The starting design is a 119-residue nanobody that sits across strands and loops of a putative gamma-glutamylcyclotransferase from Gammaproteobacteria, with its CDR2 loop reaching a helical region. Every structure and binding effect described here is computed rather than measured.

Target sequence: MSNLFCYGTLMYKPLLRALLERDLSAEPATLEGYACFAIRSAAYPGIVAAEGNRVSGLLVRDIPPGAWLGLDRYEGEFYRRETVAVVLADDSEVEASTYVMRPRFRSRLSQRAWQYGPEAERYAAAQCEALLQRKGR

Starting nanobody: QVQLVESGGGLVQPGGSLRLSCAASGFTVDDSYMYWVRQAPGKGPEWLSHMSSDGDTKKYTDSVKGRFTISRDNAKNTLYLQMNSLKPDDTAVYYCVAFPIPNLHPEYWGQGTQVTVSS

Numbering is sequential along each chain and follows no antibody scheme. The binder's Tyr33 in CDR1 lies against target Ala26, Glu27, Pro28 and Leu58, while binder Tyr35 and Phe99 cover target Pro28 and Ala89. Framework Trp47 rests on target Ala89 and Asp90. In CDR2, Asp54 forms salt bridges with target Lys13 and Arg17. In CDR3, Pro102 and Asn103 meet target Tyr116, and Leu104 nestles among target Met11, Pro28, Gly57 and Leu58. This design is the current lead until a variant beats it. All mutations are in the binder.

Trial 1 changes lysine 59 to tryptophan, phenylalanine 99 to tyrosine and proline 102 to isoleucine. This mutant should bind the target far less avidly than the current lead. It removes a positive charge near target Arg61, but also alters the ring against target Pro28 and Ala89 and the rigid proline against target Tyr116. No reliable bound structure emerges, so the cause stays open. The mutations are dropped.

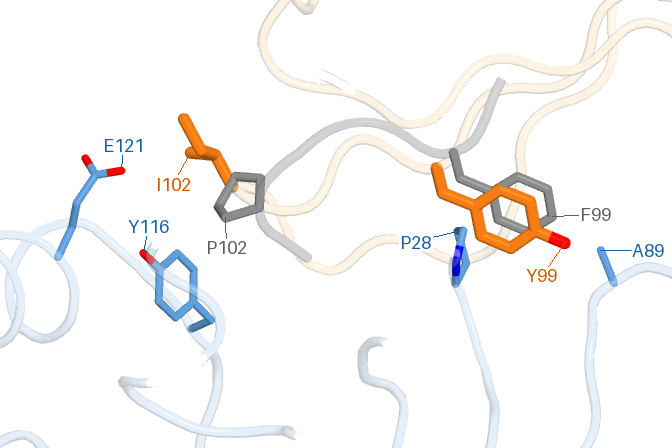
Phenylalanine 99 to tyrosine and proline 102 to isoleucine, with old side chains gray, new ones orange, and target Pro28, Ala89, Tyr116 and Glu121 blue. Dashes in these pictures mark polar contacts in a single prediction; the text goes by what most predictions agree on, which may be fewer bonds.

Trial 2 changes aspartate 56 to serine and glutamate 107 to lysine. Our calculations indicate that the pair disfavors complex formation, and the current lead stands. Binder Asp56 lies near the similarly charged target Asp23, while binder Glu107 has no lasting contact. Relieving a repulsion would ordinarily help, so these contacts do not explain the loss, and the variant's placement is uncertain.

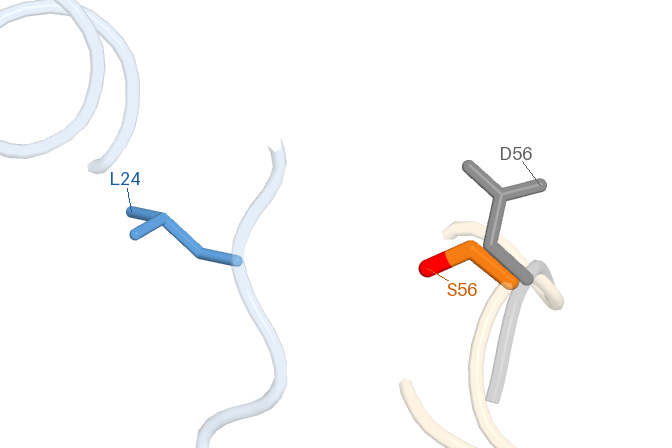
Aspartate 56 to serine near target Leu24, with the variant overlaid on the earlier design's pose.

Trial 3 changes serine 53 to glutamate, isoleucine 101 to leucine and glutamate 107 to lysine. The model suggests that affinity is higher than before, and this variant becomes the current lead. The serine's hydrogen bond to target Lys13 gives way to a salt bridge with added packing. Binder Leu101 has no steady partner, and binder Lys107 only grazes target Ala89. Repulsions near target Asp23 and Arg61 also disappear. The salt bridge plausibly contributes, although no mutation is tested alone.

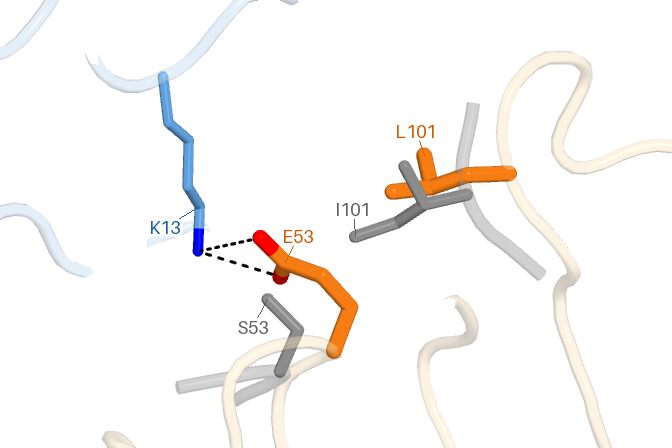
Serine 53 to glutamate and isoleucine 101 to leucine, shown with target Lys13.

Trial 4 changes aspartate 31 to arginine. The mutant should bind more avidly than the current lead, and the mutation is carried forward. The aspartate in CDR1 makes no lasting contact, whereas the long, positive arginine forms a salt bridge with Glu121 on a target helix. The gain belongs to this single mutation, probably through that new pairing.

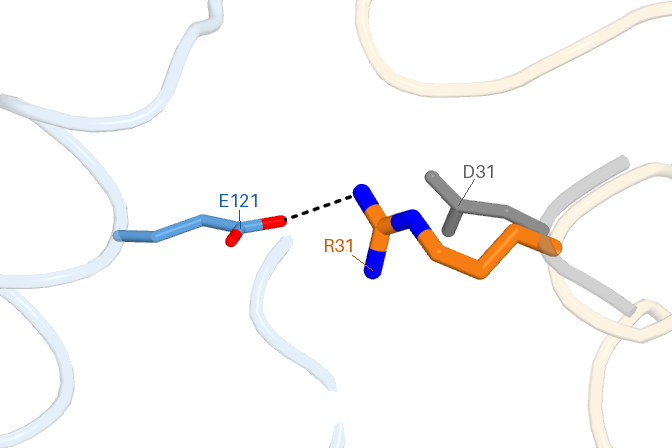
Aspartate 31 to arginine beside target Glu121.

Trial 5 changes tyrosine 33 to arginine, tyrosine 35 to tryptophan and aspartate 54 to glutamate. Our calculations indicate that this set strongly disfavors complex formation, so it is discarded. Both tyrosines around target Pro28 are replaced, and the acid paired with target Lys13 and Arg17 grows longer. A close fit may be disrupted, but there is no dependable structure to confirm it.

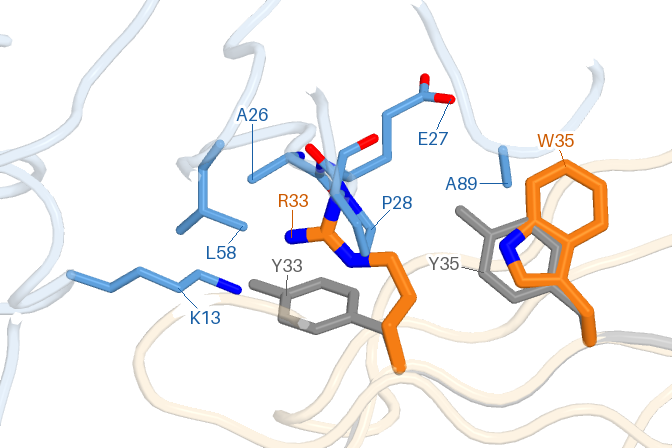
Tyrosine 33 to arginine and tyrosine 35 to tryptophan, overlaid on the earlier pose near target Glu27, Pro28, Leu58 and Ala89.

Trial 6 changes arginine 31 to leucine, tyrosine 35 to glutamine and histidine 50 to proline. The model suggests that affinity falls far below that of the current lead, which stays. Leucine cannot form the salt bridge to target Glu121, and glutamine offers no ring to target Pro28 and Ala89. Binder His50 only brushes target Glu27, but proline there could distort the backbone. These are inferences, since the variant cannot be placed reliably.

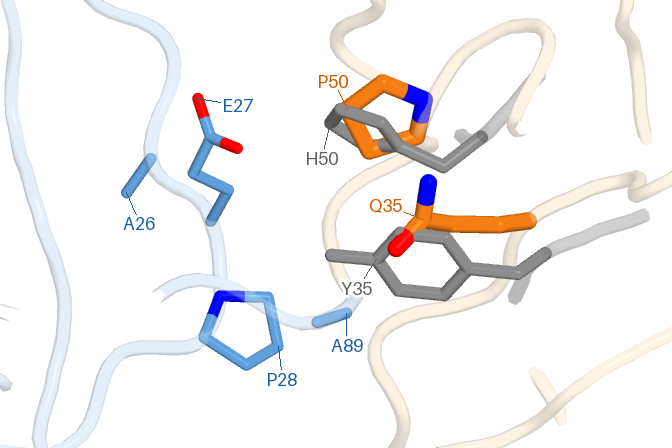
Tyrosine 35 to glutamine and histidine 50 to proline, with target Ala26, Glu27, Pro28 and Ala89.

Trial 7 changes tyrosine 33 to valine. This mutant should bind far less avidly than the current lead and is set aside. Tyrosine spans target Glu27, Pro28 and Leu58, while valine reaches only Pro28. Binder Arg31 also loses its salt bridge. Hydrophobic character alone seems insufficient here, and the surface probably needs the breadth of a ring.

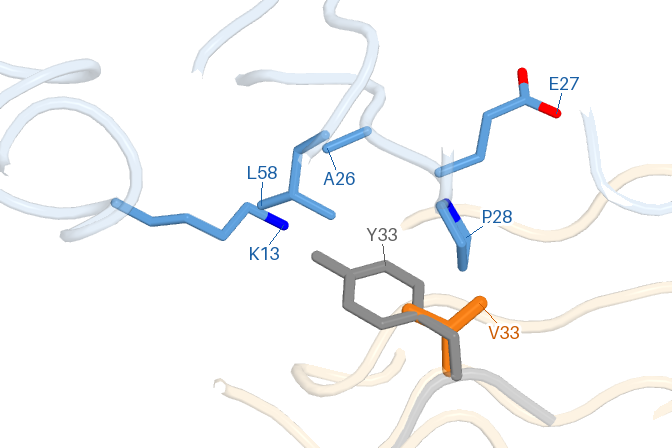
Tyrosine 33 to valine among target Lys13, Ala26, Glu27, Pro28 and Leu58.

Trial 8 changes glutamate 53 to lysine, aspartate 54 to alanine and leucine 104 to phenylalanine. Our calculations indicate that these mutations weigh heavily against complex formation, and none is kept. Acids paired with target Lys13 and Arg17 vanish, and a positive charge arrives in their place. Phenylalanine may also crowd the leucine's site by target Met11, Gly57 and Leu58, though the new arrangement is unresolved.

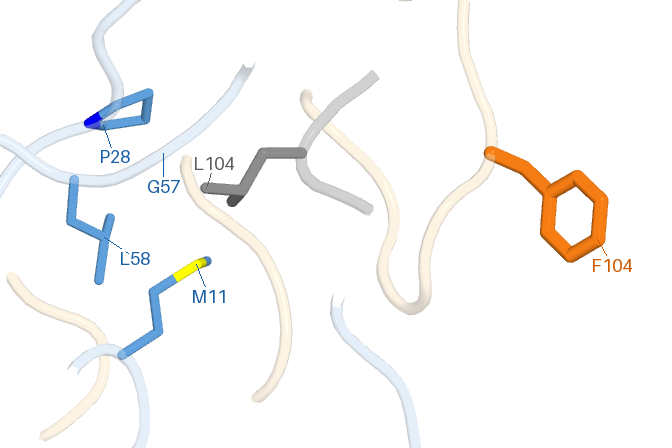
Leucine 104 to phenylalanine, overlaid on the earlier pose with target Met11, Pro28, Gly57 and Leu58.

Trial 9 changes tyrosine 33 to aspartate and lysine 107 to arginine. The model suggests that the pair leaves affinity much lower than before, so the current lead holds. Binder Arg107 gains a salt bridge with target Asp91 and a hydrogen bond to the backbone of target Ala89. However, aspartate, like valine, retains only target Pro28 among the tyrosine's partners. The new polar contacts apparently cannot make up for the missing ring.

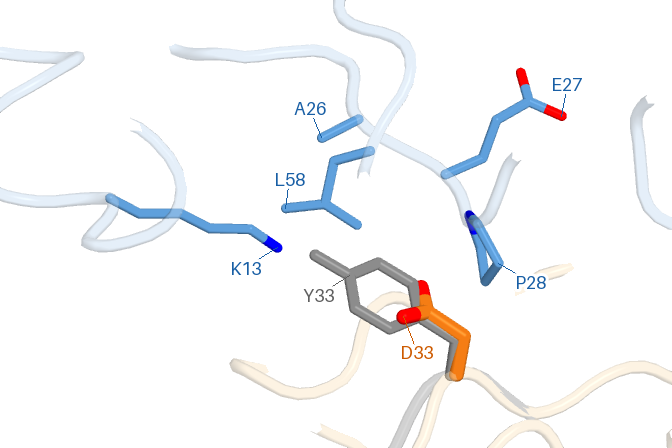
Tyrosine 33 to aspartate near target Glu27, Pro28 and Leu58.

Trial 10 changes arginine 31 to histidine, lysine 59 to glutamate and leucine 104 to methionine. The mutant should bind much less avidly than the current lead and is not retained. Glutamate hydrogen-bonds to target Ser25, and methionine trades target Met11 for Pro28 and Ser56. Histidine, shorter and mostly uncharged, loses the link to target Glu121, which is probably part of the cost.

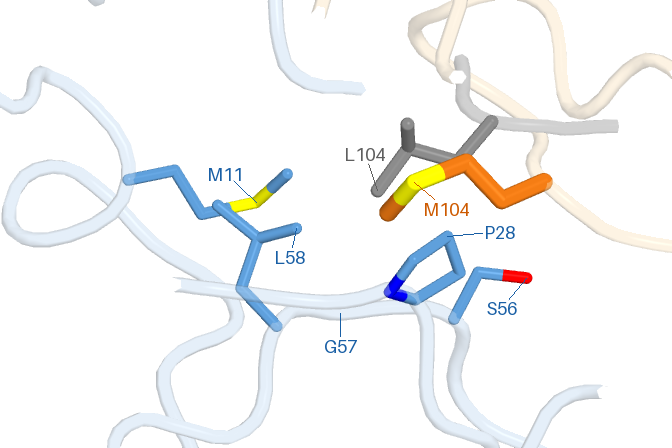
Leucine 104 to methionine among target Met11, Pro28, Ser56, Gly57 and Leu58.

Trial 11 changes proline 102 to glutamate and histidine 105 to alanine. Our calculations indicate that the pair favors complex formation, and both join the current lead. Glutamate preserves the packing against target Tyr116 and Gly117, despite lying near the negative target Glu121. Alanine uses its backbone to keep a hydrogen bond with target Ser56. Binder Leu101 now meets target Tyr116, and binder Leu104 exchanges target Met11 for Ser56, so CDR3 may settle better as a whole.

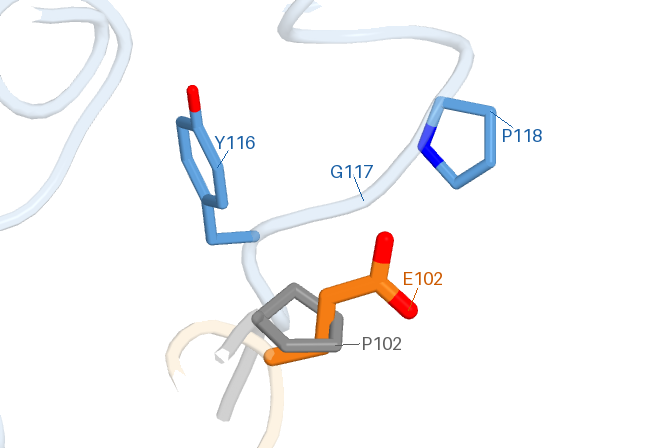
Proline 102 to glutamate beside target Tyr116, Gly117 and Pro118.

Trial 12 changes tyrosine 35 to histidine. The model suggests that this leaves affinity lower than before, so tyrosine stays. Where tyrosine presses against target Pro28 and Ala89, histidine only skims them. A smaller, more polar ring probably covers these nonpolar side chains less well.

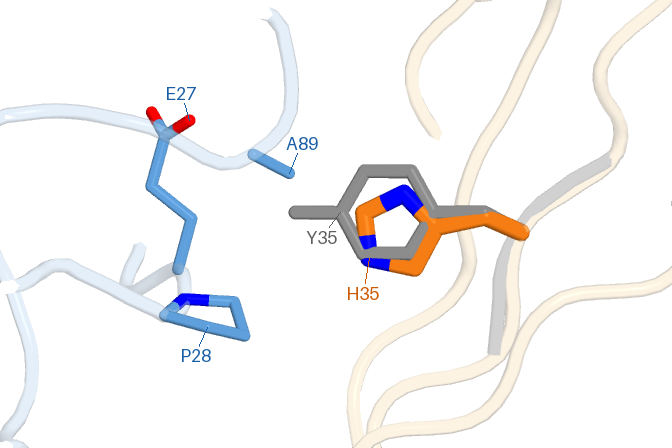
Tyrosine 35 to histidine with target Glu27, Pro28 and Ala89.

Trial 13 changes arginine 31 to lysine and leucine 101 to tyrosine. This mutant should bind far less avidly than the current lead and is dropped. Tyrosine swaps the leucine's contact with target Tyr116 for packing on target Leu58 and a hydrogen bond to the target's Met11 backbone. Lysine fails to hold target Glu121, hinting that arginine's reach and shape matter beyond its charge, though either mutation could be responsible.

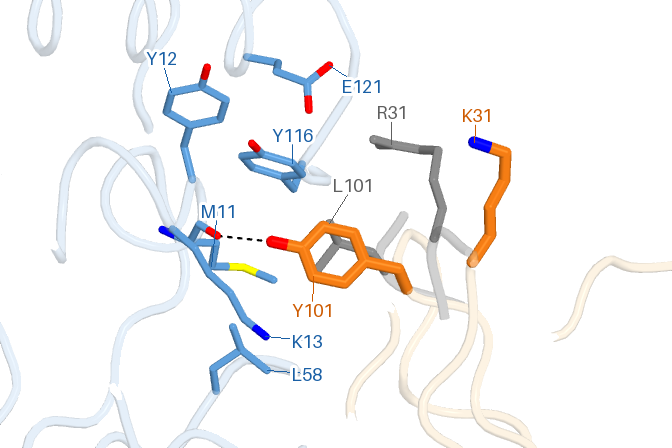
Leucine 101 to tyrosine and arginine 31 to lysine, with target Met11, Leu58, Tyr116 and Glu121.

Trial 14 changes tyrosine 33 to leucine, tyrosine 35 to phenylalanine and aspartate 54 to tryptophan. Our calculations indicate that complex formation is strongly disfavored, leaving the current lead in place. The ring spanning target Ala26, Glu27, Pro28 and Leu58 is gone, and a bulky neutral group replaces the acid at target Lys13 and Arg17. Either could hurt, but the modelled complex is too uncertain to interpret.

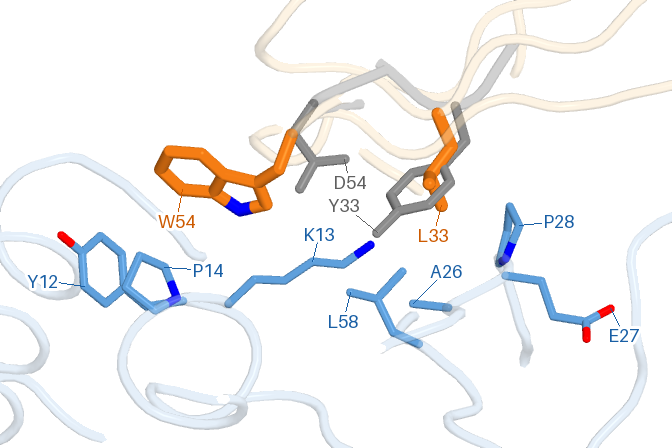
Tyrosine 33 to leucine and aspartate 54 to tryptophan, overlaid on the earlier pose near target Lys13, Glu27, Pro28 and Leu58.

Trial 15 changes arginine 31 to aspartate and glutamate 102 to valine. The model suggests that affinity ends up far lower than before, and neither is adopted. Restoring aspartate removes the salt bridge to target Glu121, consistent with trial 4. Valine may add to the loss, since it only brushes target Gln115 and Tyr116, whereas glutamate rests against Tyr116 and Gly117.

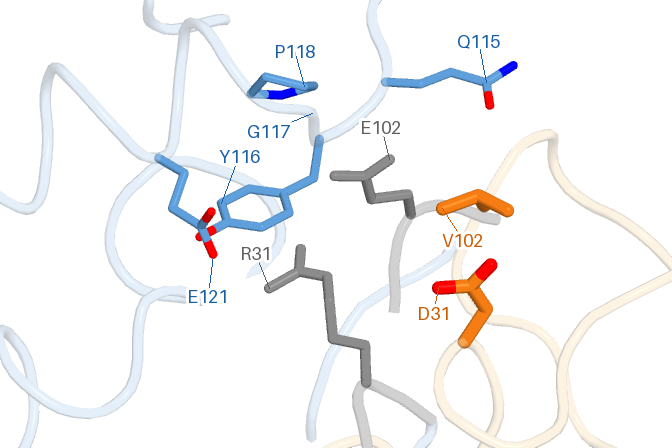
Glutamate 102 to valine and arginine 31 to aspartate, with target Gln115, Tyr116, Gly117 and Glu121.

Trial 16 changes phenylalanine 99 to isoleucine and proline 106 to arginine. The mutant should bind more avidly than the current lead, and replaces it. Isoleucine keeps target Pro28 but gives up Ala89, and neither residue at binder position 106 has a steady partner. Some packing elsewhere is lost too, so the contacts do not explain the gain.

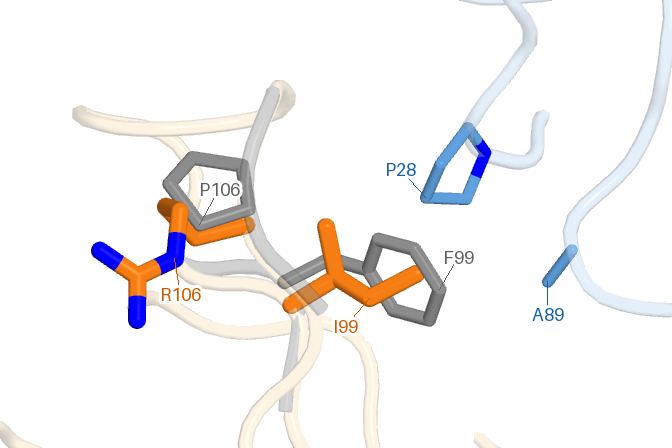
Phenylalanine 99 to isoleucine and proline 106 to arginine, with target Pro28 and Ala89.

Trial 17 changes aspartate 56 to serine and lysine 58 to isoleucine. Our calculations indicate that the pair is roughly neutral toward complex formation, so the current lead remains. Binder Asp56 by now forms a salt bridge with target Arg17, which serine only grazes, while binder position 58 has no lasting contact either way. A new hydrogen bond from binder Tyr33 to target Lys13 may offset the lost bridge.

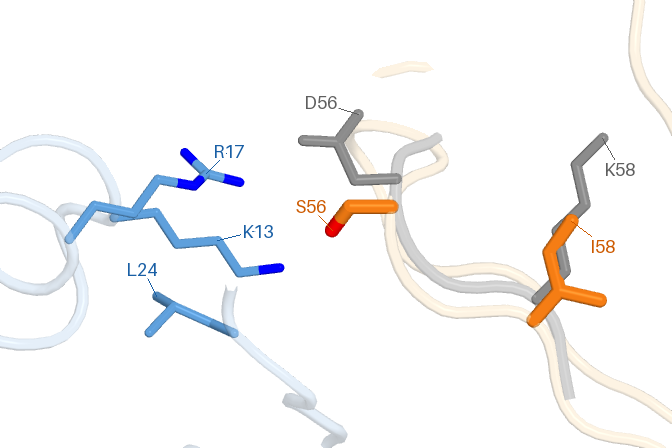
Aspartate 56 to serine and lysine 58 to isoleucine, with target Lys13, Arg17 and Leu24.

The best design is therefore that of trial 16, which accumulates Arg31, Glu53, Ile99, Leu101, Glu102, Ala105, Arg106 and Lys107. It is predicted to bind far better than the starting nanobody, and its interface is modelled with confidence.

Final nanobody: QVQLVESGGGLVQPGGSLRLSCAASGFTVDRSYMYWVRQAPGKGPEWLSHMSEDGDTKKYTDSVKGRFTISRDNAKNTLYLQMNSLKPDDTAVYYCVAIPLENLARKYWGQGTQVTVSS

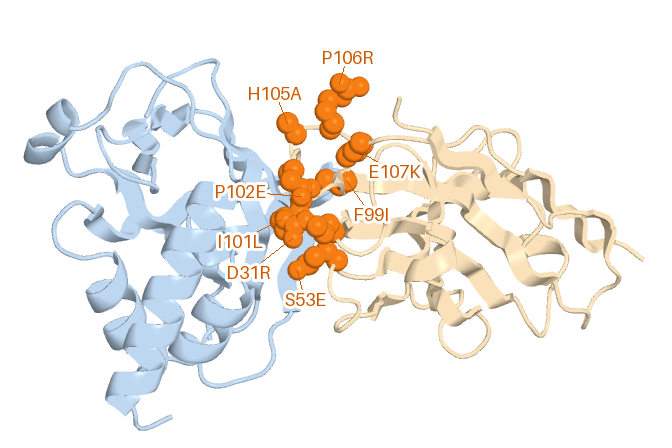
The final complex, with the target pale blue, the binder pale orange and side chains that differ from the start as orange spheres.

Against this target, the predictions favor a nonpolar center flanked by complementary charges. The target surface around Pro28, Leu58 and Ala89 suits broad aromatic side chains at binder positions 33 and 35, where single mutations support keeping tyrosine. Binder Trp47, Ile99 and Leu104 extend that cover, and binder Leu101 rests on target Tyr116. At the edges, the predictions favor arginine at binder position 31 for target Glu121, and acids at binder positions 53 and 54 for target Lys13 and Arg17. The acid at binder position 56 appears more dispensable, and the CDR3 mutations are supported only in combination.

The predictions argue against shrinking either tyrosine, replacing binder Arg31, or putting positive or neutral residues at binder positions 53 and 54, although that last evidence comes from combined mutations. New hydrogen bonds or salt bridges elsewhere do not rescue the variants that give up binder Tyr33 or Arg31.